# Mutations in a minibinder against a PadR family transcriptional regulator

Target, the regulatory protein PadR from Actinomycetota (possibly one domain of it): MPTSDRTAQLRKGVLELAILAVLDRDECYSIEIIDRLGEHPALTATPGTVYPLLARLDKAEKVATRWAEAPGGPPRKYYRLTDEGRAALAEGSTAWTALSGAMHHILHLEGTE

Starting binder, 66 residues long: MSELVKAAEKAVKSLTLEQAKEWVDFYAMLLAELNPEDFEDNEETRKEFEAMMAIAKKYIELKEAQ

Co-folded model of the target and the binder:
């Protein structure tokens, strides 16, 4: 059975950019990131998808972390953009704008027949 | 990551047994959801989740042995 590898790769790049955009507005705990992505059904993601993306962003120094106590449970890890994260967001937004514009045009041409 | 684990080792000591079990269930769910094909850094994330889960499991074992 063919894998959905190409769809998964496209979606992974989009989710990473979306996470940066969420964090540009405010520092967030991981559950808050998931909730804000879920406001848009096409961007809905599970903790199992979001946590590894956050770890990758942290390793690349695009986000920074701090922890906070959470009564009754494990401490929460909060994420915020770094300067490198803001640069990545700006580059990604530009690329997305160009790509999405091109795809919008091509798909409408095919759909208007 | 080690800073979060140190904070977790301290935090777990104030939990009830029920709360510690919920902590284990939470990380067990996160581990079950990981998809190794999606991300290069799943190994580091998996190790963090396993460490967090182990902290609560050790606490439960100590409490139930009393």
């Amino acid at each position: 059975m063919p894998t959905s590898d190409r769809t998964a790769q496209l979606r992974k790049g989009v989710l990473e950019l979306a996470i940066l955009a969420v964090l540009d507005r405010d520092e967030c705990y991981s559950i808050e990131i998931i909730d804000r992505l879920g406001e848009h059904p096409a961007l809905t993601a599970t903790p199992g998808t979001v946590y590894p993306l956050l770890a990758r962003l942290d390793k690349a120094e695009k986000v920074a972390t701090r922890w906070a106590e959470a009564p009754g449970g494990p401490p929460r890890k909060y994420y915020r953009l770094t300067d490198e994260g803001r640069a990545a967001l700006a580059e990604g937004s530009t690329a997305w704008t160009a790509l999405s514009g091109a795809m919008h045009h091509i798909l409408h041409l095919e759909g208007t027949e | 990551m080690s800073e979060l684990v140190k904070a977790a080792e301290k935090a777990v000591k104030s939990l009830t047994l029920e709360q510690a079990k919920e902590w284990v269930d939470f990380y067990a769910m996160l581990l079950a959801e990981l998809n190794p094909e999606d991300f290069e850094d799943n190994e580091e994330t998996r190790k963090e989740f396993e460490a967090m889960m182990a902290i609560a499991k050790k606490y439960i074992e100590l409490k139930e042995a009393q």

The site has two parts. One is a strand and loop region, where target Trp67, Glu69 and Lys77 flank the run of Gly72, Gly73, Pro74 and Pro75. The other is a mostly helical surface that includes target Pro47, Gly48, Tyr51, Pro52 and Arg56. In the starting binder, helix 1 lies against the first part, while helices 2 and 3 reach both.

All structures and binding outcomes here come from computation, and none has been measured. Each mutant is built on, and compared with, the best design so far, called the parent sequence.

## 1. E3G, L4V, F26Y and L30E

Together, E3G, L4V, F26Y and L30E have a negative predicted effect. In helix 1, Gly3 gives up a marginal contact with target Trp67, which the smaller Val4 still touches. In helix 2, Tyr26 reaches target Pro74, and Glu30 replaces leucine's packing against target Pro47 and Tyr51 with a hydrogen bond to Tyr51. The binder also shifts on the target. Reduced nonpolar contact may be the cost, but no one mutation can be blamed.

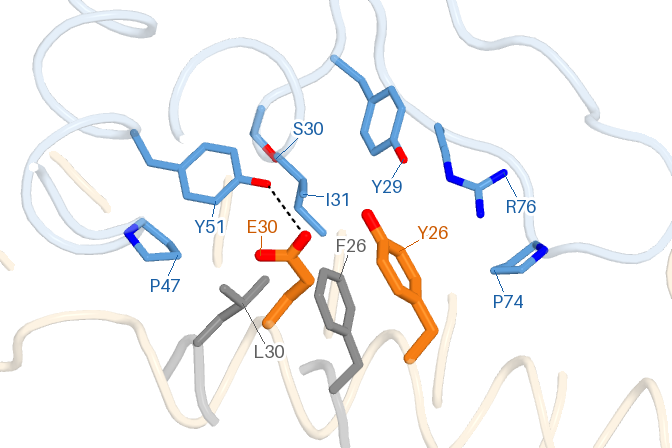
L30E and F26Y near target Pro47, Tyr51 and Pro74, with old side chains in gray, new ones in orange and target residues in blue. The close-ups each come from a single predicted structure, whose polar contacts are dashed; the text goes by what most predictions agree on, which may be fewer bonds.

## 2. L4Q

The predicted effect of L4Q is negative. Binder Leu4 rests against target Trp67, whereas the glutamine mutant cannot be placed reliably on the target. A polar amide is probably a poorer partner for the indole ring than a hydrocarbon side chain.

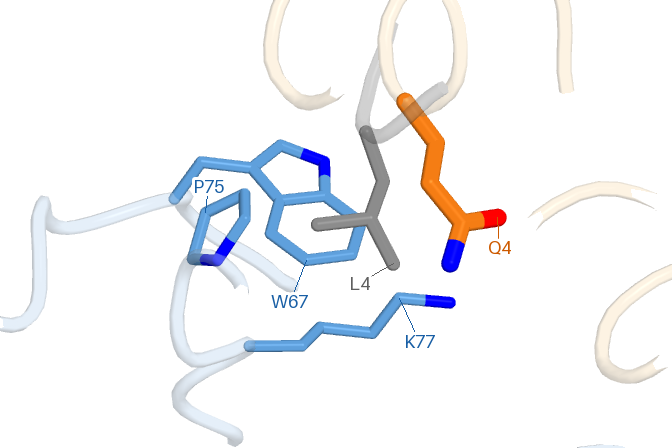
L4Q beside target Trp67, Pro75 and Lys77.

## 3. L4M, E33D, D41E and L62E

Combining L4M, E33D, D41E and L62E gives a positive predicted effect. Met4 preserves the packing against target Trp67. In helix 2, Asp33 keeps the hydrogen bond to the backbone of target Gly48, packs against that residue and adds a hydrogen bond to Thr46. In helix 3, Asp41 only grazes target Pro52 and Arg56, but the longer Glu41 forms a salt bridge with Arg56. Binder position 62 makes no consistent contact in either form, while binder Met52 gains one with target Pro75.

The salt bridge is a plausible contributor, although this mutant does not separate the mutations. All four are carried forward in the new parent sequence.

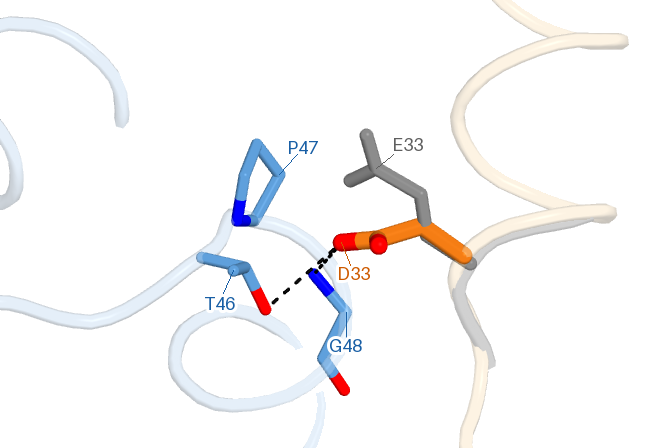
E33D with target Thr46, Pro47 and Gly48.

## 4. A7E

For A7E, the predicted effect is strongly negative. Ala7 in helix 1 sits against target Pro75, and with glutamate there no dependable binding arrangement emerges. The likely difficulty is that a carboxylate must shed water to fit between the largely nonpolar rings of target Trp67 and Pro75.

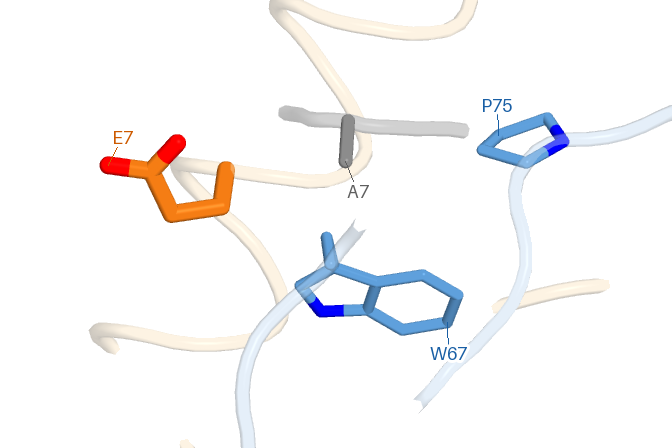
A7E near target Trp67 and Pro75.

## 5. M4I, A8W, D38Q and F49L

The mutant carrying M4I, A8W, D38Q and F49L shows a strongly negative predicted effect. Binder Ile4 and Leu49 still meet target Trp67 and Tyr51, respectively, but Gln38 loses aspartate's salt bridge to target Lys12. Where Ala8 touches only target Pro75, Trp8 spreads across Gly73, Pro74 and Pro75. Meanwhile, binder Trp23 leaves Pro75 and hydrogen-bonds to the backbone of target Gly72. The new tryptophan may crowd the existing one, though the other mutations could matter as much.

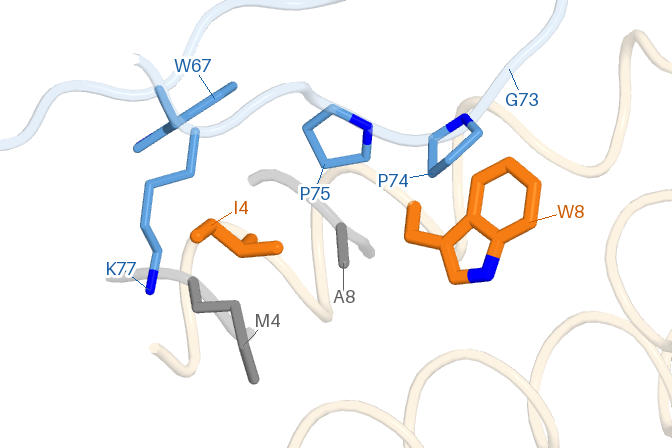
A8W and M4I with target Trp67, Gly73, Pro74 and Pro75.

## 6. Y27H

Y27H has a positive predicted effect. In helix 2, histidine lies against target Pro74 just as tyrosine does. Elsewhere, binder Met52 gains contact with Pro74 and binder Asp38 with target Pro52, while binder Gln19, Leu30 and Asp33 lose packing against target Gly72, Tyr51 and Gly48, respectively. The smaller ring may let the binder settle around the proline loop, but these mixed changes offer no clear explanation. His27 joins the parent sequence.

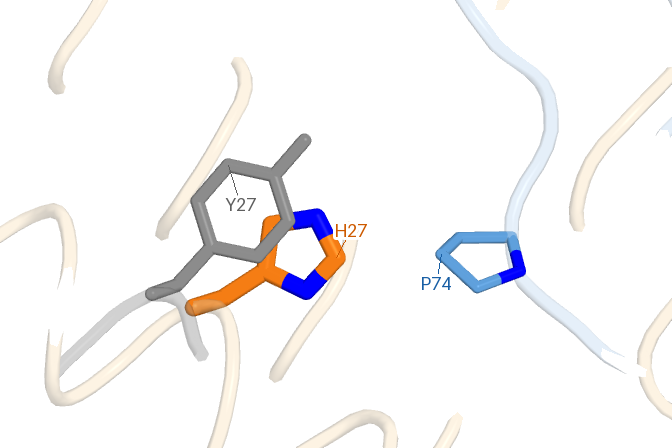
Y27H next to target Pro74.

## 7. A7L

With A7L, the predicted effect is positive. Alanine reaches only target Pro75, whereas leucine also contacts Trp67, Ala68 and Glu69. It appears to fill space between the target's strand and loop. Read alongside A7E, this suggests that extra size helps here when it is nonpolar. Leu7 is carried forward.

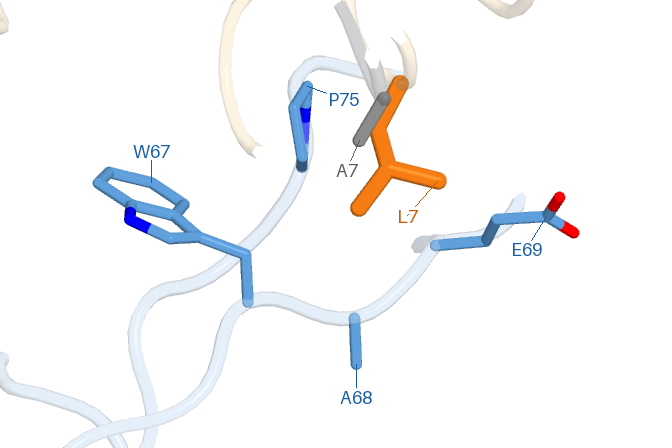
A7L among target Trp67, Ala68, Glu69 and Pro75.

## 8. D33F

The predicted effect of D33F is about neutral. The hydrogen bond to the backbone of target Gly48 disappears, and the ring instead lies against target Thr46 and Pro47. Binder Phe26 and Leu34 gain contacts with target Ile31 and Tyr51, but binder Glu44 approaches the like-charged target Asp58. Gains and losses may cancel, and the parent sequence keeps Asp33.

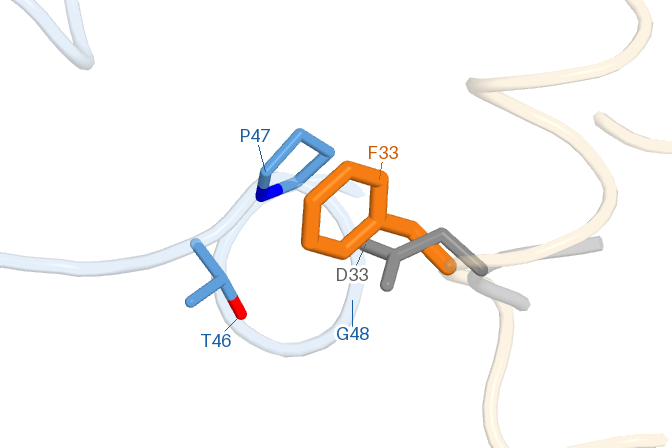
D33F beside target Thr46, Pro47 and Gly48.

## 9. K10R

K10R is essentially neutral in its predicted effect. Lysine and arginine at this helix 1 position both form a salt bridge with target Glu69, so either positive group seems to serve. An added contact between binder Phe26 and target Ile31 brings no evident benefit, and Lys10 stays.

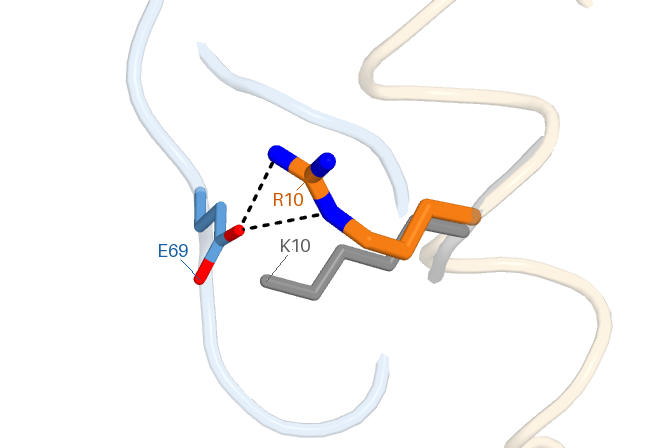
K10R with target Glu69.

## 10. E3L, H27T, D33V and N42W

A negative predicted effect follows from E3L, H27T, D33V and N42W. Binder Leu3 and Thr27 lose their predecessors' contacts with target Trp67 and Pro74, respectively. Val33 has no side-chain hydrogen-bonding group and only brushes target Gly48. Trp42 finds no steady partner, where Asn42 lightly touches target Tyr51 and Pro52. The salt bridge from binder Glu41 to target Arg56 also goes. These losses probably outweigh new packing by binder Leu30 and Leu34 against Tyr51, but their individual shares are unknown.

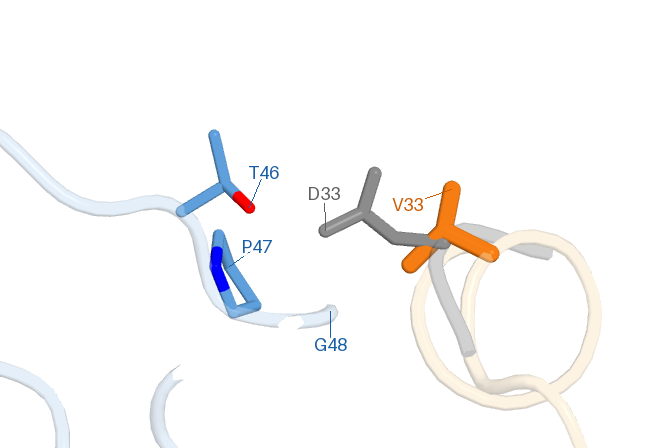
D33V near target Thr46, Pro47 and Gly48.

## 11. W23V, T45F, E48I and M52Y

When W23V, T45F, E48I and M52Y are combined, the predicted effect is strongly negative. In the parent sequence, Trp23 covers target Gly73, Pro74 and Pro75, and Thr45 meets target Tyr51. Binder Glu48 rests on target Trp67 and pairs with Lys77, while binder Met52 touches Trp67 and both loop prolines. The mutant's placement is too uncertain to assign contacts. Changing size or charge at so many interface positions plausibly spoils the fit, but the cause cannot be narrowed further.

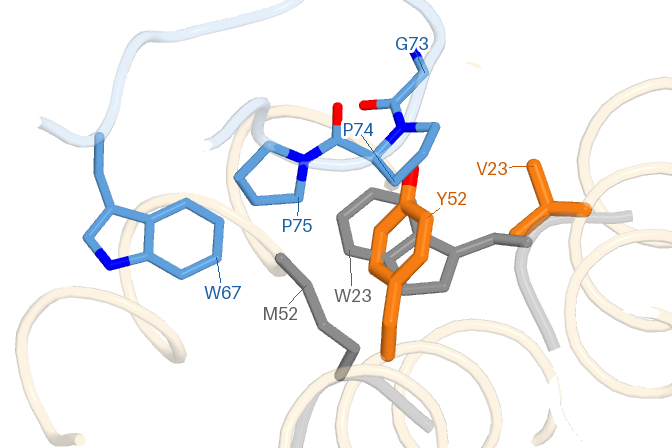
M52Y and W23V with target Trp67, Gly73, Pro74 and Pro75.

## 12. M4L, L7A, D33E and E41D

M4L, L7A, D33E and E41D restore starting residues, with a strongly negative predicted effect. Binder Leu4 still meets target Trp67, and Glu33 still bonds to the backbone of target Gly48. Ala7, however, loses the target strand and scarcely reaches Pro75, while Asp41 pairs with target Lys59 instead of Arg56. The result agrees with the benefit of Leu7 in mutant 7, although the other reversions may contribute.

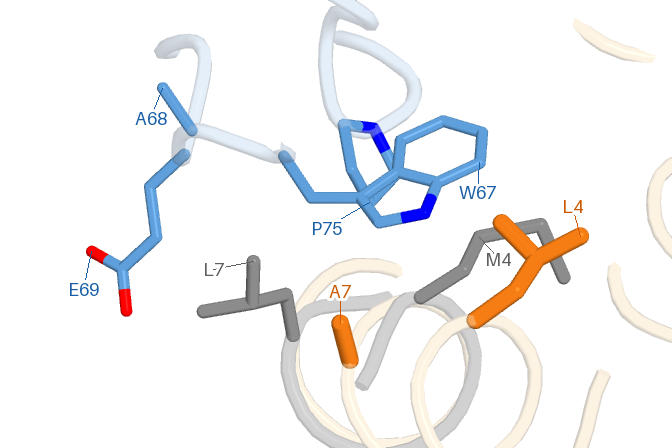
L7A and M4L beside target Trp67, Ala68, Glu69 and Pro75.

## 13. D38Y

D38Y produces a negative predicted effect. From the loop between helices 2 and 3, Asp38 touches target Pro52, and tyrosine extends this to Leu53. Binder Asn35 also gains a backbone hydrogen bond with target Gly48, and binder Glu37 a salt bridge with target Lys12. These added contacts do not explain the decline.

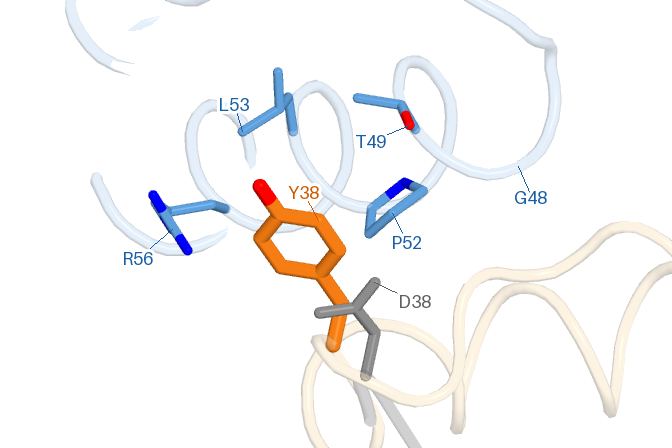
D38Y near target Thr49, Pro52, Leu53 and Arg56.

## 14. E41R

The charge reversal E41R has a strongly negative predicted effect. The salt bridge with target Arg56 gives way to two positive side chains close together. Because this is the only mutation, it offers good evidence that charge matters here, most likely because attraction becomes repulsion.

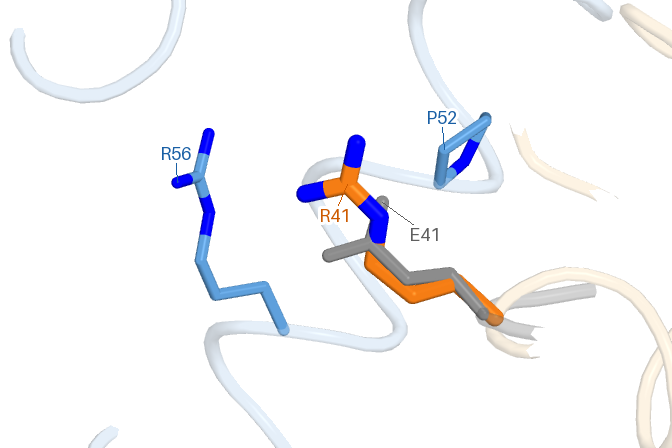
E41R with target Pro52 and Arg56.

## 15. E3I, L15A, E41D and E48K

For E3I, L15A, E41D and E48K together, the predicted effect is strongly negative. In the parent sequence, Glu3 touches target Trp67, the loop residue Leu15 touches target Gly72, and Glu41 and Glu48 pair with target Arg56 and Lys77. The mutant yields no trustworthy model of the complex. Binder Lys48 might repel Lys77, and the shorter Ala15 and Asp41 might miss their partners, but none of these possibilities is isolated.

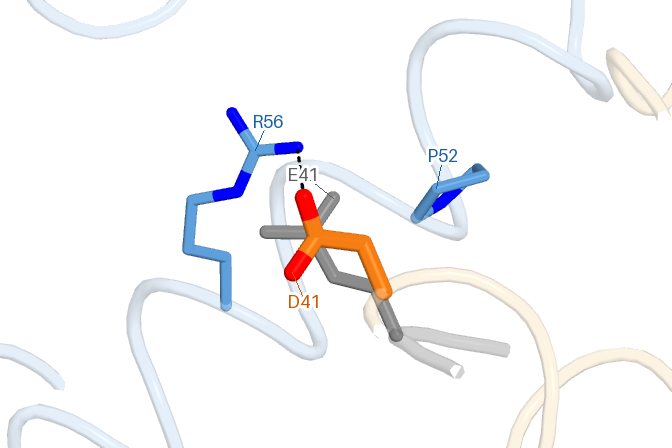
E41D beside target Pro52 and Arg56.

## 16. T45M

The predicted effect of T45M is strongly negative. Threonine and methionine at this helix 3 position both contact target Tyr51. Binder Asp33 and Leu34 gain packing against target Pro47 and Tyr51, while binder Glu44 nears the like-charged target Asp58. That approach also occurs in the neutral D33F mutant, so the contacts do not account for so large a drop. There may be too little room for a longer side chain.

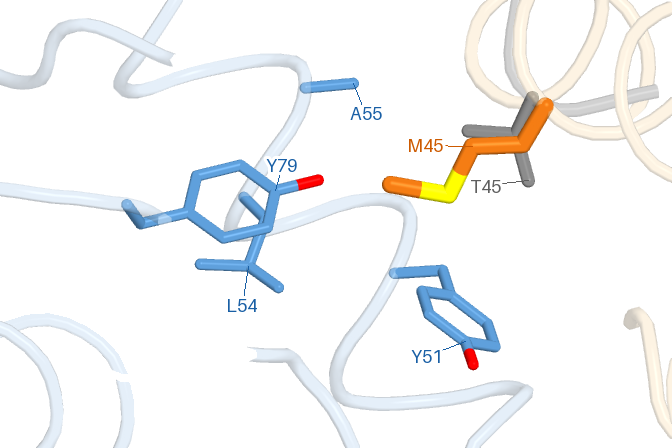
T45M among target Tyr51, Leu54, Ala55 and Tyr79.

## The final design and what the target favors

The best design is mutant 7, which carries L4M, A7L, Y27H, E33D, D41E and L62E. It is predicted to be far better than the starting binder, and its interface is modelled with confidence.

Final sequence: MSEMVKLAEKAVKSLTLEQAKEWVDFHAMLLADLNPEDFEENEETRKEFEAMMAIAKKYIEEKEAQ

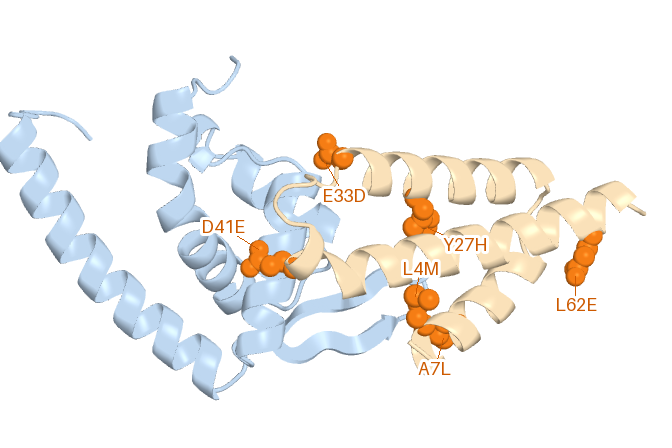
The whole final complex, with the target in pale blue, the binder in pale orange and side chains that differ from the start as orange spheres.

The predictions favor nonpolar cover over target Trp67 and the proline loop. Leucine at binder position 7 has direct support, and position 4 suits a hydrophobic residue such as methionine. Histidine is preferred to tyrosine at position 27. Binder Trp23 and Met52 complete this cover, and binder Thr45 and Phe49 meet target Tyr51, although of these four only Thr45 is tested alone.

Around this packing, the predictions favor complementary charges: glutamate at binder position 41 for target Arg56 and, on less direct evidence, glutamate at 48 for target Lys77 and lysine or arginine at 10 for target Glu69. Binder position 33 accepts either aspartate or phenylalanine.

They disfavor glutamine at binder position 4, negative charge at 7, positive charge at 41, tyrosine at 38 and methionine at 45. Extra bulk is favored where it appears to fill a nonpolar gap, as Leu7 does, but added contacts alone do not ensure better predicted binding.